Comparing nanobody variants against a cyanobacterial PIN domain protein

The target, a PIN domain-containing protein from Cyanophyceae: MTNKRQFVFDTNVLISAFLFNQSKPRQGLDKAQEIGVVILSNSVFSELEEVLFRRKFDRYITVERRKELLENLTQTAQFIDVTEQIYECRDPKDNKYLELAVNGKAECIVTGDNDLLVLNPFQGIAILTVQGFLVLY

The starting nanobody: QLQLVESGGGLVQPGGSLRLSCEASGSNISSYDLAWYRQAPGKQRELVAWIDDWGDTDYADSVKGRFTISRDNAKNTVYLQMNSLRPEDTAIYYCAAFLFSYEGGTAHWGKGTPVTVSS

Folding the sequences together gives this model.
């Protein structure tokens, strides 16, 4: 555990990676899984599941395929118990990624959310766009 | 690149109505999911209403039947019609836009527009 590089991906990046093969988000997720591990918390996973199963995605990905993508993610990800609360972001929903990254000792957070990106770096944790992640790693 | 500016907030009596507008610039909103959030003093920001790029909507239980989200892609604008307002609807209302794309997922937030419901 402590020897693996750990990465946090926000929900929008993960959804984009699942929807679009050969995309930058897909490349970023693949890179993170190649060099380390994606970490999750219960609250981040719950958000991902809620968004992924919205009706708009029915035309792109069957419900069965979406269940497979989540199962594959959970089999390769490391779940982190979040005990330290973070109140730095204006949007409490986004604080869950900071909490996950701090509690899991993540190397970086990969996100397209400007409210998170302006905090880079946070407690030594890089906060990068997908493109920034791909350039550095 | 995408910038969001909310307007239409103000002071209104209980039972009254307001229409919030959020005008986007820098990019076209047609591919974005759009949302209104609100934050009351001392409370966490909460989702109020959501509209996807297909026009499907969802609402917080506390506002169902009273609030309506809509979008006008030609005007690059999203709206929140708020009817039968209650003192507990008092908050700063924020417009948000979310995109899933080949370049990456993005989220954009407006600066907020205050709404006060009091007699």
């Amino acid at each position: 555990m402590t020897n693996k590089r750990q990465f946090v991906f926000d929900t929008n990046v993960l959804i984009s990676a699942f929807l679009f093969n050969q995309s930058k988000p897909r490349q970023g997720l693949d890179k993170a899984q190649e060099i380390g591990v994606v970490i999750l918390s219960n609250s981040v996973f719950s958000e991902l599941e809620e968004v992924l199963f919205r009706r708009k995605f029915d035309r792109y990905i069957t419900v069965e395929r979406r269940k497979e993508l989540l199962e594959n993610l959970t089999q390769t990800a490391q779940f982190i118990d979040v005990t330290e609360q973070i109140y730095e972001c204006r949007d409490p929903k986004d604080n869950k990624y900071l909490e996950l990254a701090v509690n899991g000792k993540a190397e970086c957070i990969v996100t397209g959310d400007n409210d998170l990106l302006v905090l880079n770096p946070f407690q030594g944790i890089a906060i990068l766009t997908v493109q920034g992640f791909l350039v550095l790693y | 690149q995408l910038q969001l500016v909310e307007s239409g907030g103000g002071l209104v009596q209980p039972g009254g109505s307001l229409r919030l507008s959020c005008e986007a610039s820098g990019s076209n909103i047609s591919s974005y999911d759009l949302a209104w959030y609100r934050q009351a003093p001392g409370k966490q920001r909460e989702l109020v209403a959501w509209i996807d790029d297909w026009g499907d909507t969802d609402y917080a239980d506390s506002v169902k039947g009273r609030f309506t989200i809509s979008r006008d892609n030609a005007k690059n604008t999203v709206y929140l019609q708020m009817n039968s307002l209650r003192p507990e609807d008092t908050a700063i209302y924020y417009c948000a836009a979310f995109l899933f794309s080949y370049e990456g997922g993005t989220a954009h937030w407006g600066k907020g527009t205050p709404v006060t419901v009091s007699s």

The site is mostly helical. On the target, R54, R55, K56 and R59 form a positively charged patch, I15, L19, V51 and F57 offer a hydrophobic surface, and N12 lies near a loop carrying G112 and D113. The binder's CDR1 and CDR2 loops face the charged patch, while CDR3 covers the rest. Residues are numbered sequentially along each chain, not by an antibody scheme. Every structure and effect here comes from a computer prediction, not a measurement.

Problem: The binder's D52, in CDR2, rests against target K56. What does D52->N do?

Solution: Predicted affinity decreases sharply, and the candidate is dropped. It has no reliable modelled pose. Asparagine is about the same size but neutral, so lost attraction to the positive patch is the likely cause.

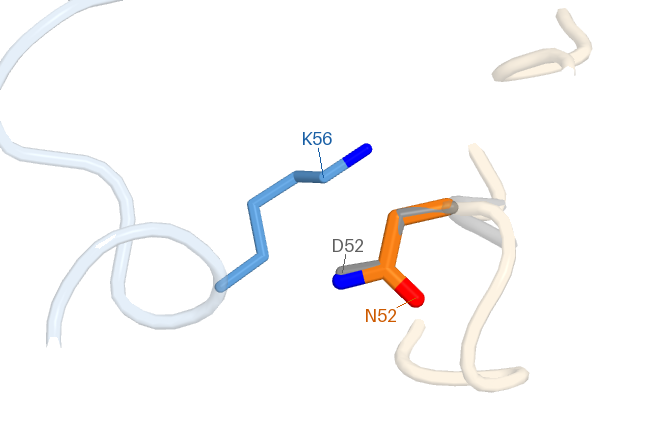
D52->N laid onto the earlier pose beside target K56, with the old side chain gray, the new one orange and target residues blue. Here and below, any dashes link polar atoms that lie close in one sampled model; the description keeps to bonds found in a majority of the models.

Problem: In CDR3, A107 forms a backbone hydrogen bond with target G112 and touches target D113. How does A107->S fare?

Solution: It is a better predicted binder and becomes the best design so far. Serine keeps both contacts, and the binder's framework residue W109 now meets target K93. A hydroxyl may suit these polar surroundings, though the local contacts show no clear reason.

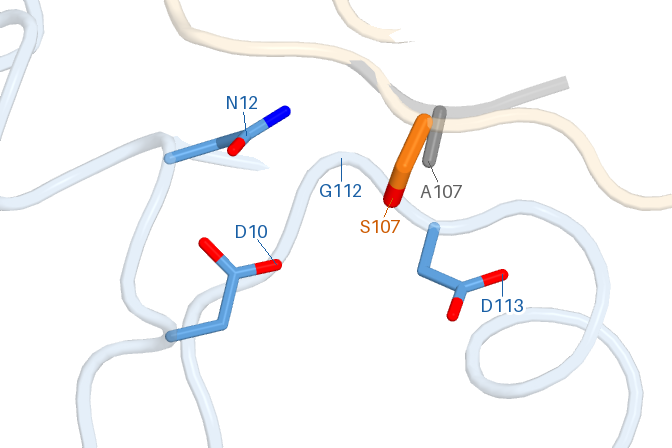
A107->S with target D10, N12, G112 and D113.

Problem: CDR3's Y102 lies against target F20 and S23, and its backbone bonds to that of target K24. What follows from Y102->V?

Solution: The change is predicted to be tolerated, with no clear gain, so tyrosine stays. Valine makes the same contacts, suggesting that the ring is dispensable. Elsewhere, binder R45 loses touch with target K93.

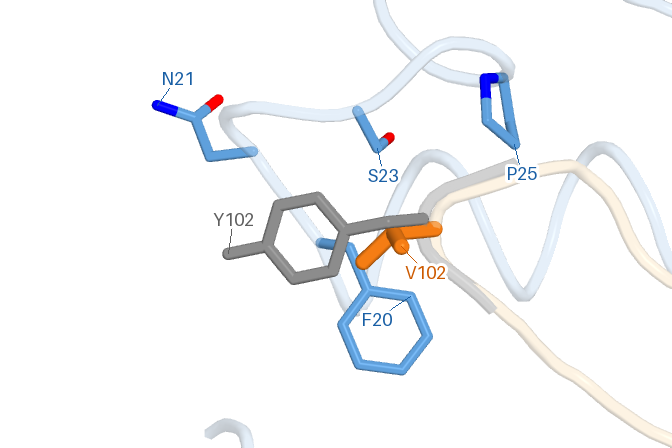
Y102->V with target F20, N21, S23 and P25.

Problem: S101 in CDR3 hydrogen-bonds through its backbone to target S16. What is the effect of S101->A?

Solution: Predicted affinity is about the same, and serine is retained. Alanine keeps the backbone bond, probably explaining why the hydroxyl is not missed. New bonds from binder L99 to target N12 and from binder Y102 to target Q22 bring no evident benefit.

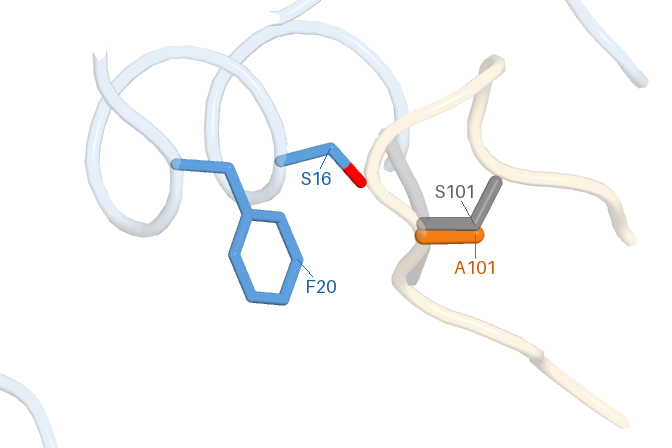
S101->A with target S16 and F20.

Problem: In the best design so far, CDR3's G105 only grazes target N12, V13, S16 and G112. What happens with G105->V?

Solution: The modelled interaction gets much weaker, so glycine stays. The candidate cannot be placed on the target with confidence. A branched side chain may lack room here, or may disfavor a backbone shape that glycine allows.

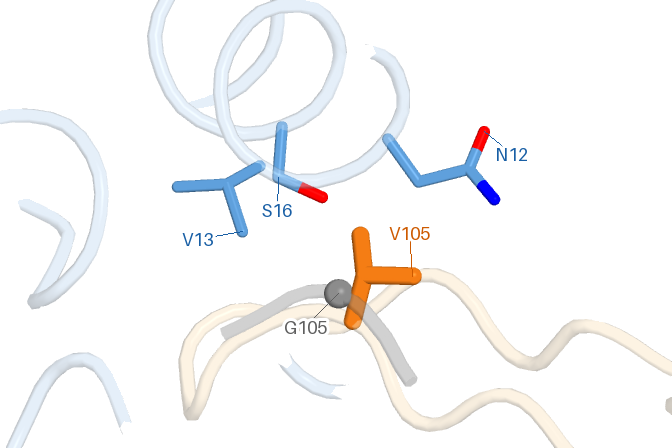
G105->V with target N12, V13 and S16.

Problem: In CDR2, D52 touches target K56, and D53 forms salt bridges with target K56 and R59. How does D52->T/D53->P compare?

Solution: It is a far poorer predicted binder and is set aside. No dependable pose emerges. Losing negative charge could be responsible, as could proline's constraint on the loop, but the two changes cannot be judged separately.

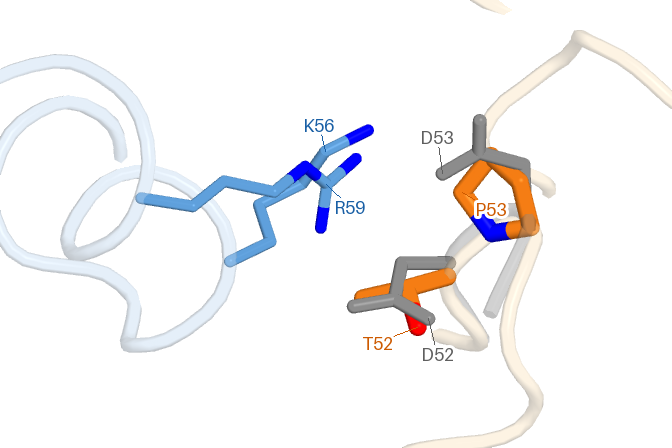
D52->T/D53->P laid onto the earlier pose, with target K56 and R59.

Problem: F98 in CDR3 sits against target N12. What does F98->N bring?

Solution: Predicted affinity increases, and the change is carried forward with S107. Asparagine still touches target N12 and adds a hydrogen bond to it, so an amide appears to be the better partner for this polar residue. The gain comes even though binder R45 and W109 lose contact with target K93.

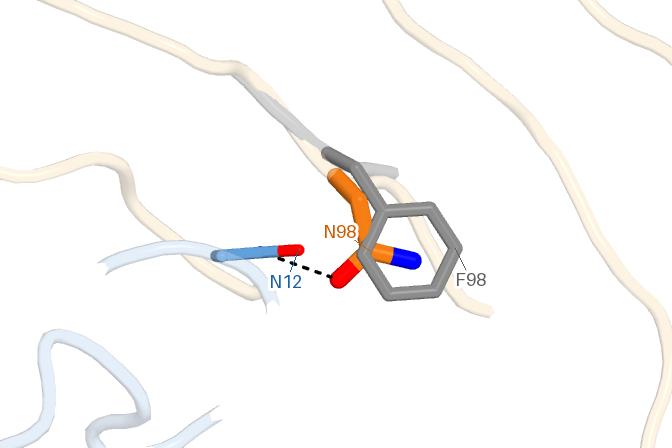
F98->N with target N12.

Problem: CDR1's D33 forms salt bridges with target R54 and K56. How does D33->W fare?

Solution: The change is predicted to be highly damaging and is not kept. The pose is too uncertain to read contacts from. Tryptophan removes the charge and adds bulk, and either could upset the fit against the positive patch.

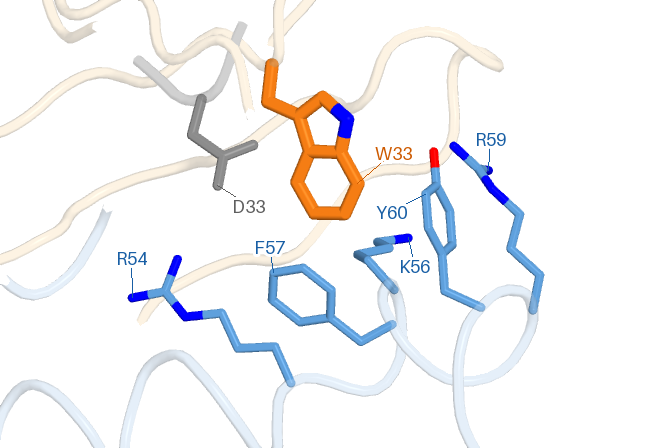
D33->W with target R54, K56, F57, R59 and Y60.

Problem: Binder D33 pairs with target R54 and K56, while binder Y102 contacts target F20, S23 and K24. What about D33->Q/Y102->H?

Solution: Together they are predicted to weaken binding greatly, and neither is adopted. Histidine preserves tyrosine's contacts, and binder R45 and W109 return to target K93, but glutamine trades the salt bridges for a hydrogen bond to target R54. The lost charge is the likelier cause, although this candidate does not isolate it.

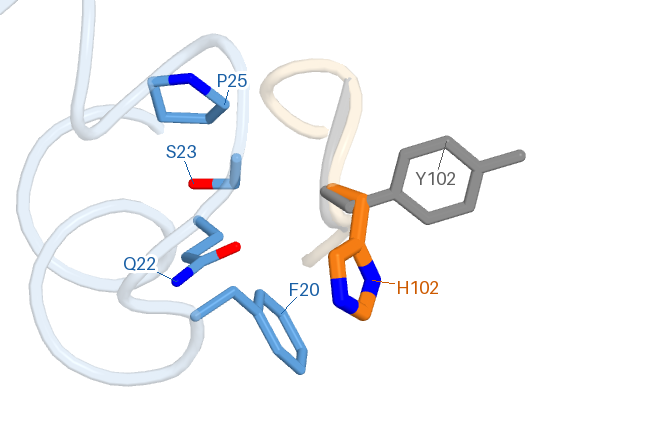
Y102->H with target F20, Q22, S23 and P25.

Problem: In CDR3, F100 nestles among target N12, I15, L19, V51 and F57, and the backbone of T106 bonds to target N12. What does F100->Y/T106->L do?

Solution: The modelled interaction gets stronger, making this the best design so far. Tyrosine keeps the ring's contacts except with target V51, and leucine keeps the backbone bond. Binder Q39 gains a hydrogen bond to target D94, and binder G105 gains a backbone bond to target G112. The nanobody may sit more snugly, but neither change can take the credit alone.

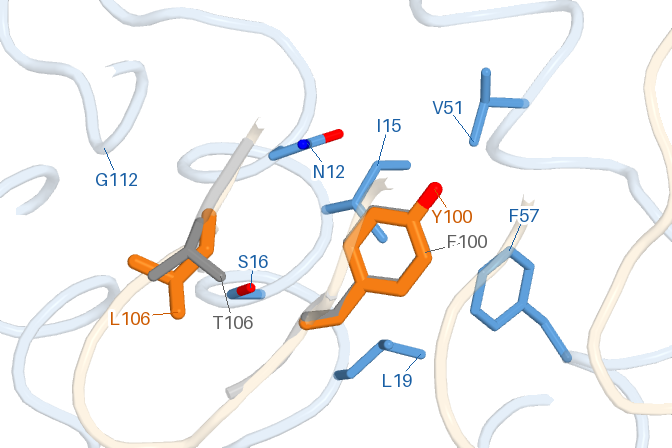
F100->Y/T106->L with target N12, I15, S16, L19, V51, F57 and G112.

Problem: Binder D52 still leans on target K56. How does D52->N behave alongside the revised CDR3?

Solution: Predicted affinity again decreases steeply, so aspartate remains. Once more there is no trustworthy pose. The same result in both backgrounds supports the idea that charge matters here, even without a modelled salt bridge.

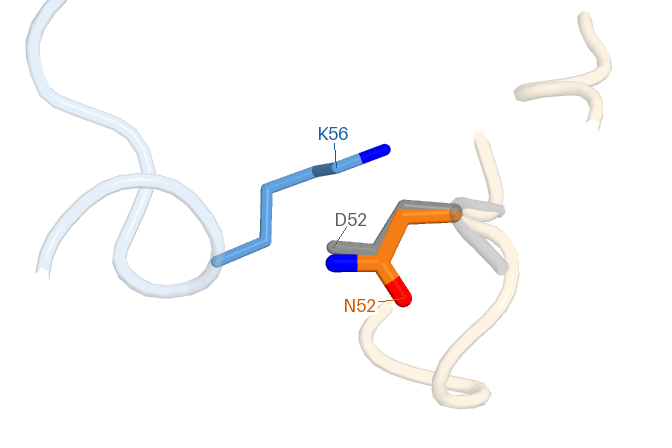
D52->N laid onto the earlier pose, with target K56.

Problem: CDR3's N98 both touches and hydrogen-bonds to target N12. What is the effect of N98->S?

Solution: The candidate is a poorer predicted binder, and asparagine stays. Serine retains the hydrogen bond but loses the packing. Bonds also disappear between binder Q39 and target D94, binder Q44 and target E99, and binder W50 and target E50. Asparagine may do best because it combines phenylalanine's close contact with serine's hydrogen bonding.

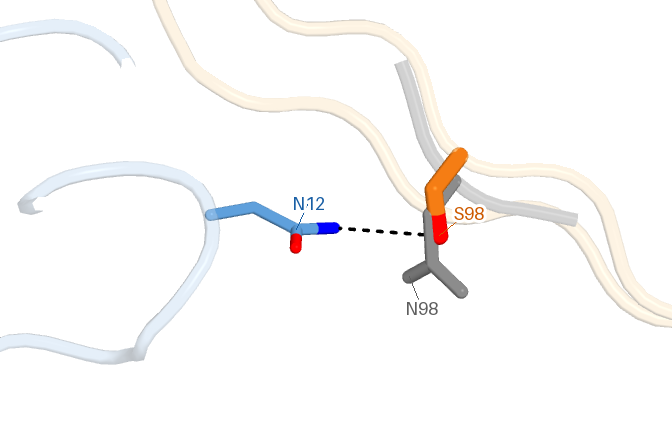
N98->S with target N12.

Problem: D33 in CDR1 lies against target K56 and forms salt bridges with it and target R54. What happens with D33->L?

Solution: The modelled interaction gets far weaker, and the change is discarded. The nanobody takes a different pose, with leucine against target F20 and Y60. As with tryptophan and glutamine, the negative charge is gone, which suggests that it helps anchor the binder.

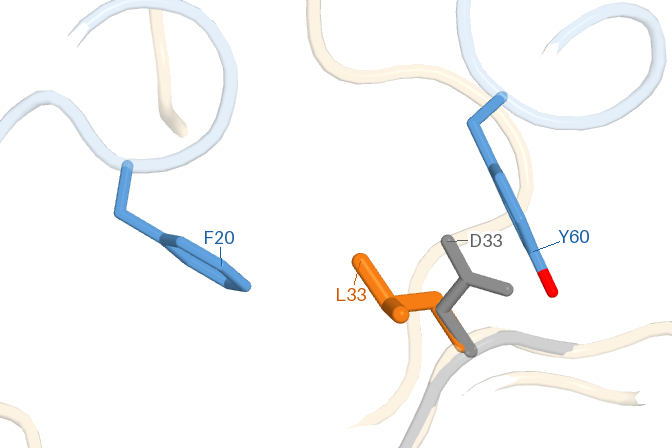
D33->L with the old binder laid onto the new pose, beside target F20 and Y60.

Problem: W54 in CDR2 spreads across target R55, K56 and R59. How does W54->L compare?

Solution: It is predicted to weaken binding, so tryptophan is kept. Leucine finds no consistent contact with the target. Binder Q39, Q44 and W50 lose their hydrogen bonds, while binder R45 engages target K93. A broad aromatic ring probably covers the long, positively charged side chains in a way leucine cannot.

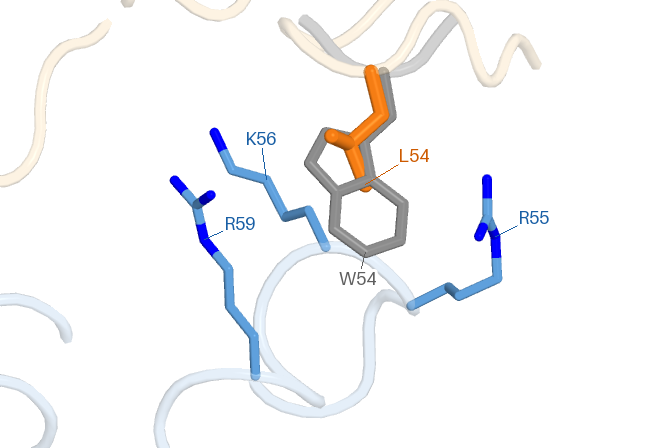
W54->L with target R55, K56 and R59.

Problem: The backbone of CDR3's G105 now bonds to that of target G112. What follows from G105->F?

Solution: The change is predicted to be severely damaging, and glycine remains. Phenylalanine touches target N12, but the backbone bond is lost, as are the hydrogen bonds from binder Q39, Q44 and W50. New contacts from binder Q44 to target P92 and binder Y100 to target N12 do not compensate. As with valine, a bulky side chain probably prevents the loop's close approach.

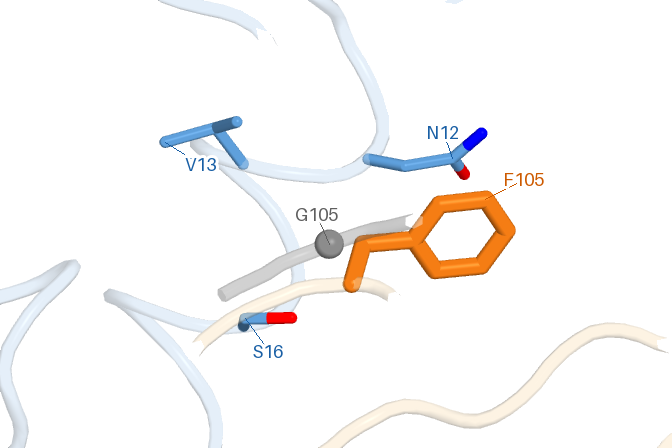
G105->F with target N12, V13 and S16.

The best design overall carries F98->N/F100->Y/T106->L/A107->S. It is a far better predicted binder than the start, and its interface is modelled with confidence.

Its sequence: QLQLVESGGGLVQPGGSLRLSCEASGSNISSYDLAWYRQAPGKQRELVAWIDDWGDTDYADSVKGRFTISRDNAKNTVYLQMNSLRPEDTAIYYCAANLYSYEGGLSHWGKGTPVTVSS

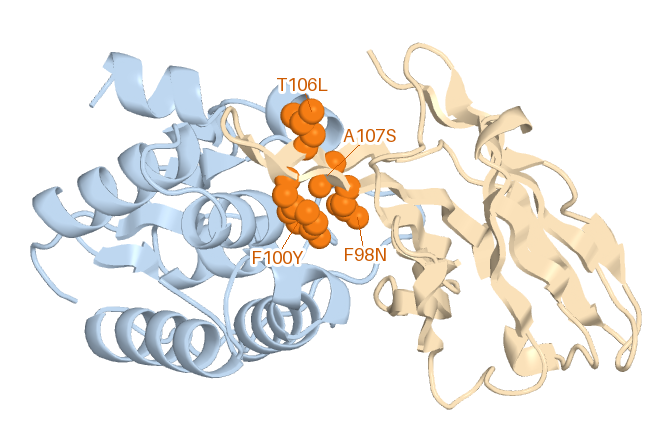
The whole final complex, with the target pale blue, the binder pale orange and the side chains that differ from the start as orange spheres.

Against this target, the predictions favor acidic binder residues facing the positive patch. The evidence is strongest for D33 and D52, while D53 and D56 supply further salt bridges. Beside them, they favor the broad ring of binder W54 over leucine.

In CDR3, they favor asparagine at 98 and serine at 107, both hydrogen-bonded to target N12 in the final model, and glycine at 105 beside target G112. An aromatic ring at binder position 100 covers the hydrophobic surface, though tyrosine there is supported only together with L106. Binder positions 101 and 102 bond through their backbones and are predicted to tolerate alanine and valine, respectively. Above all, the predictions argue against removing the binder's negative charge at 33 or 52 and against adding bulk at 105.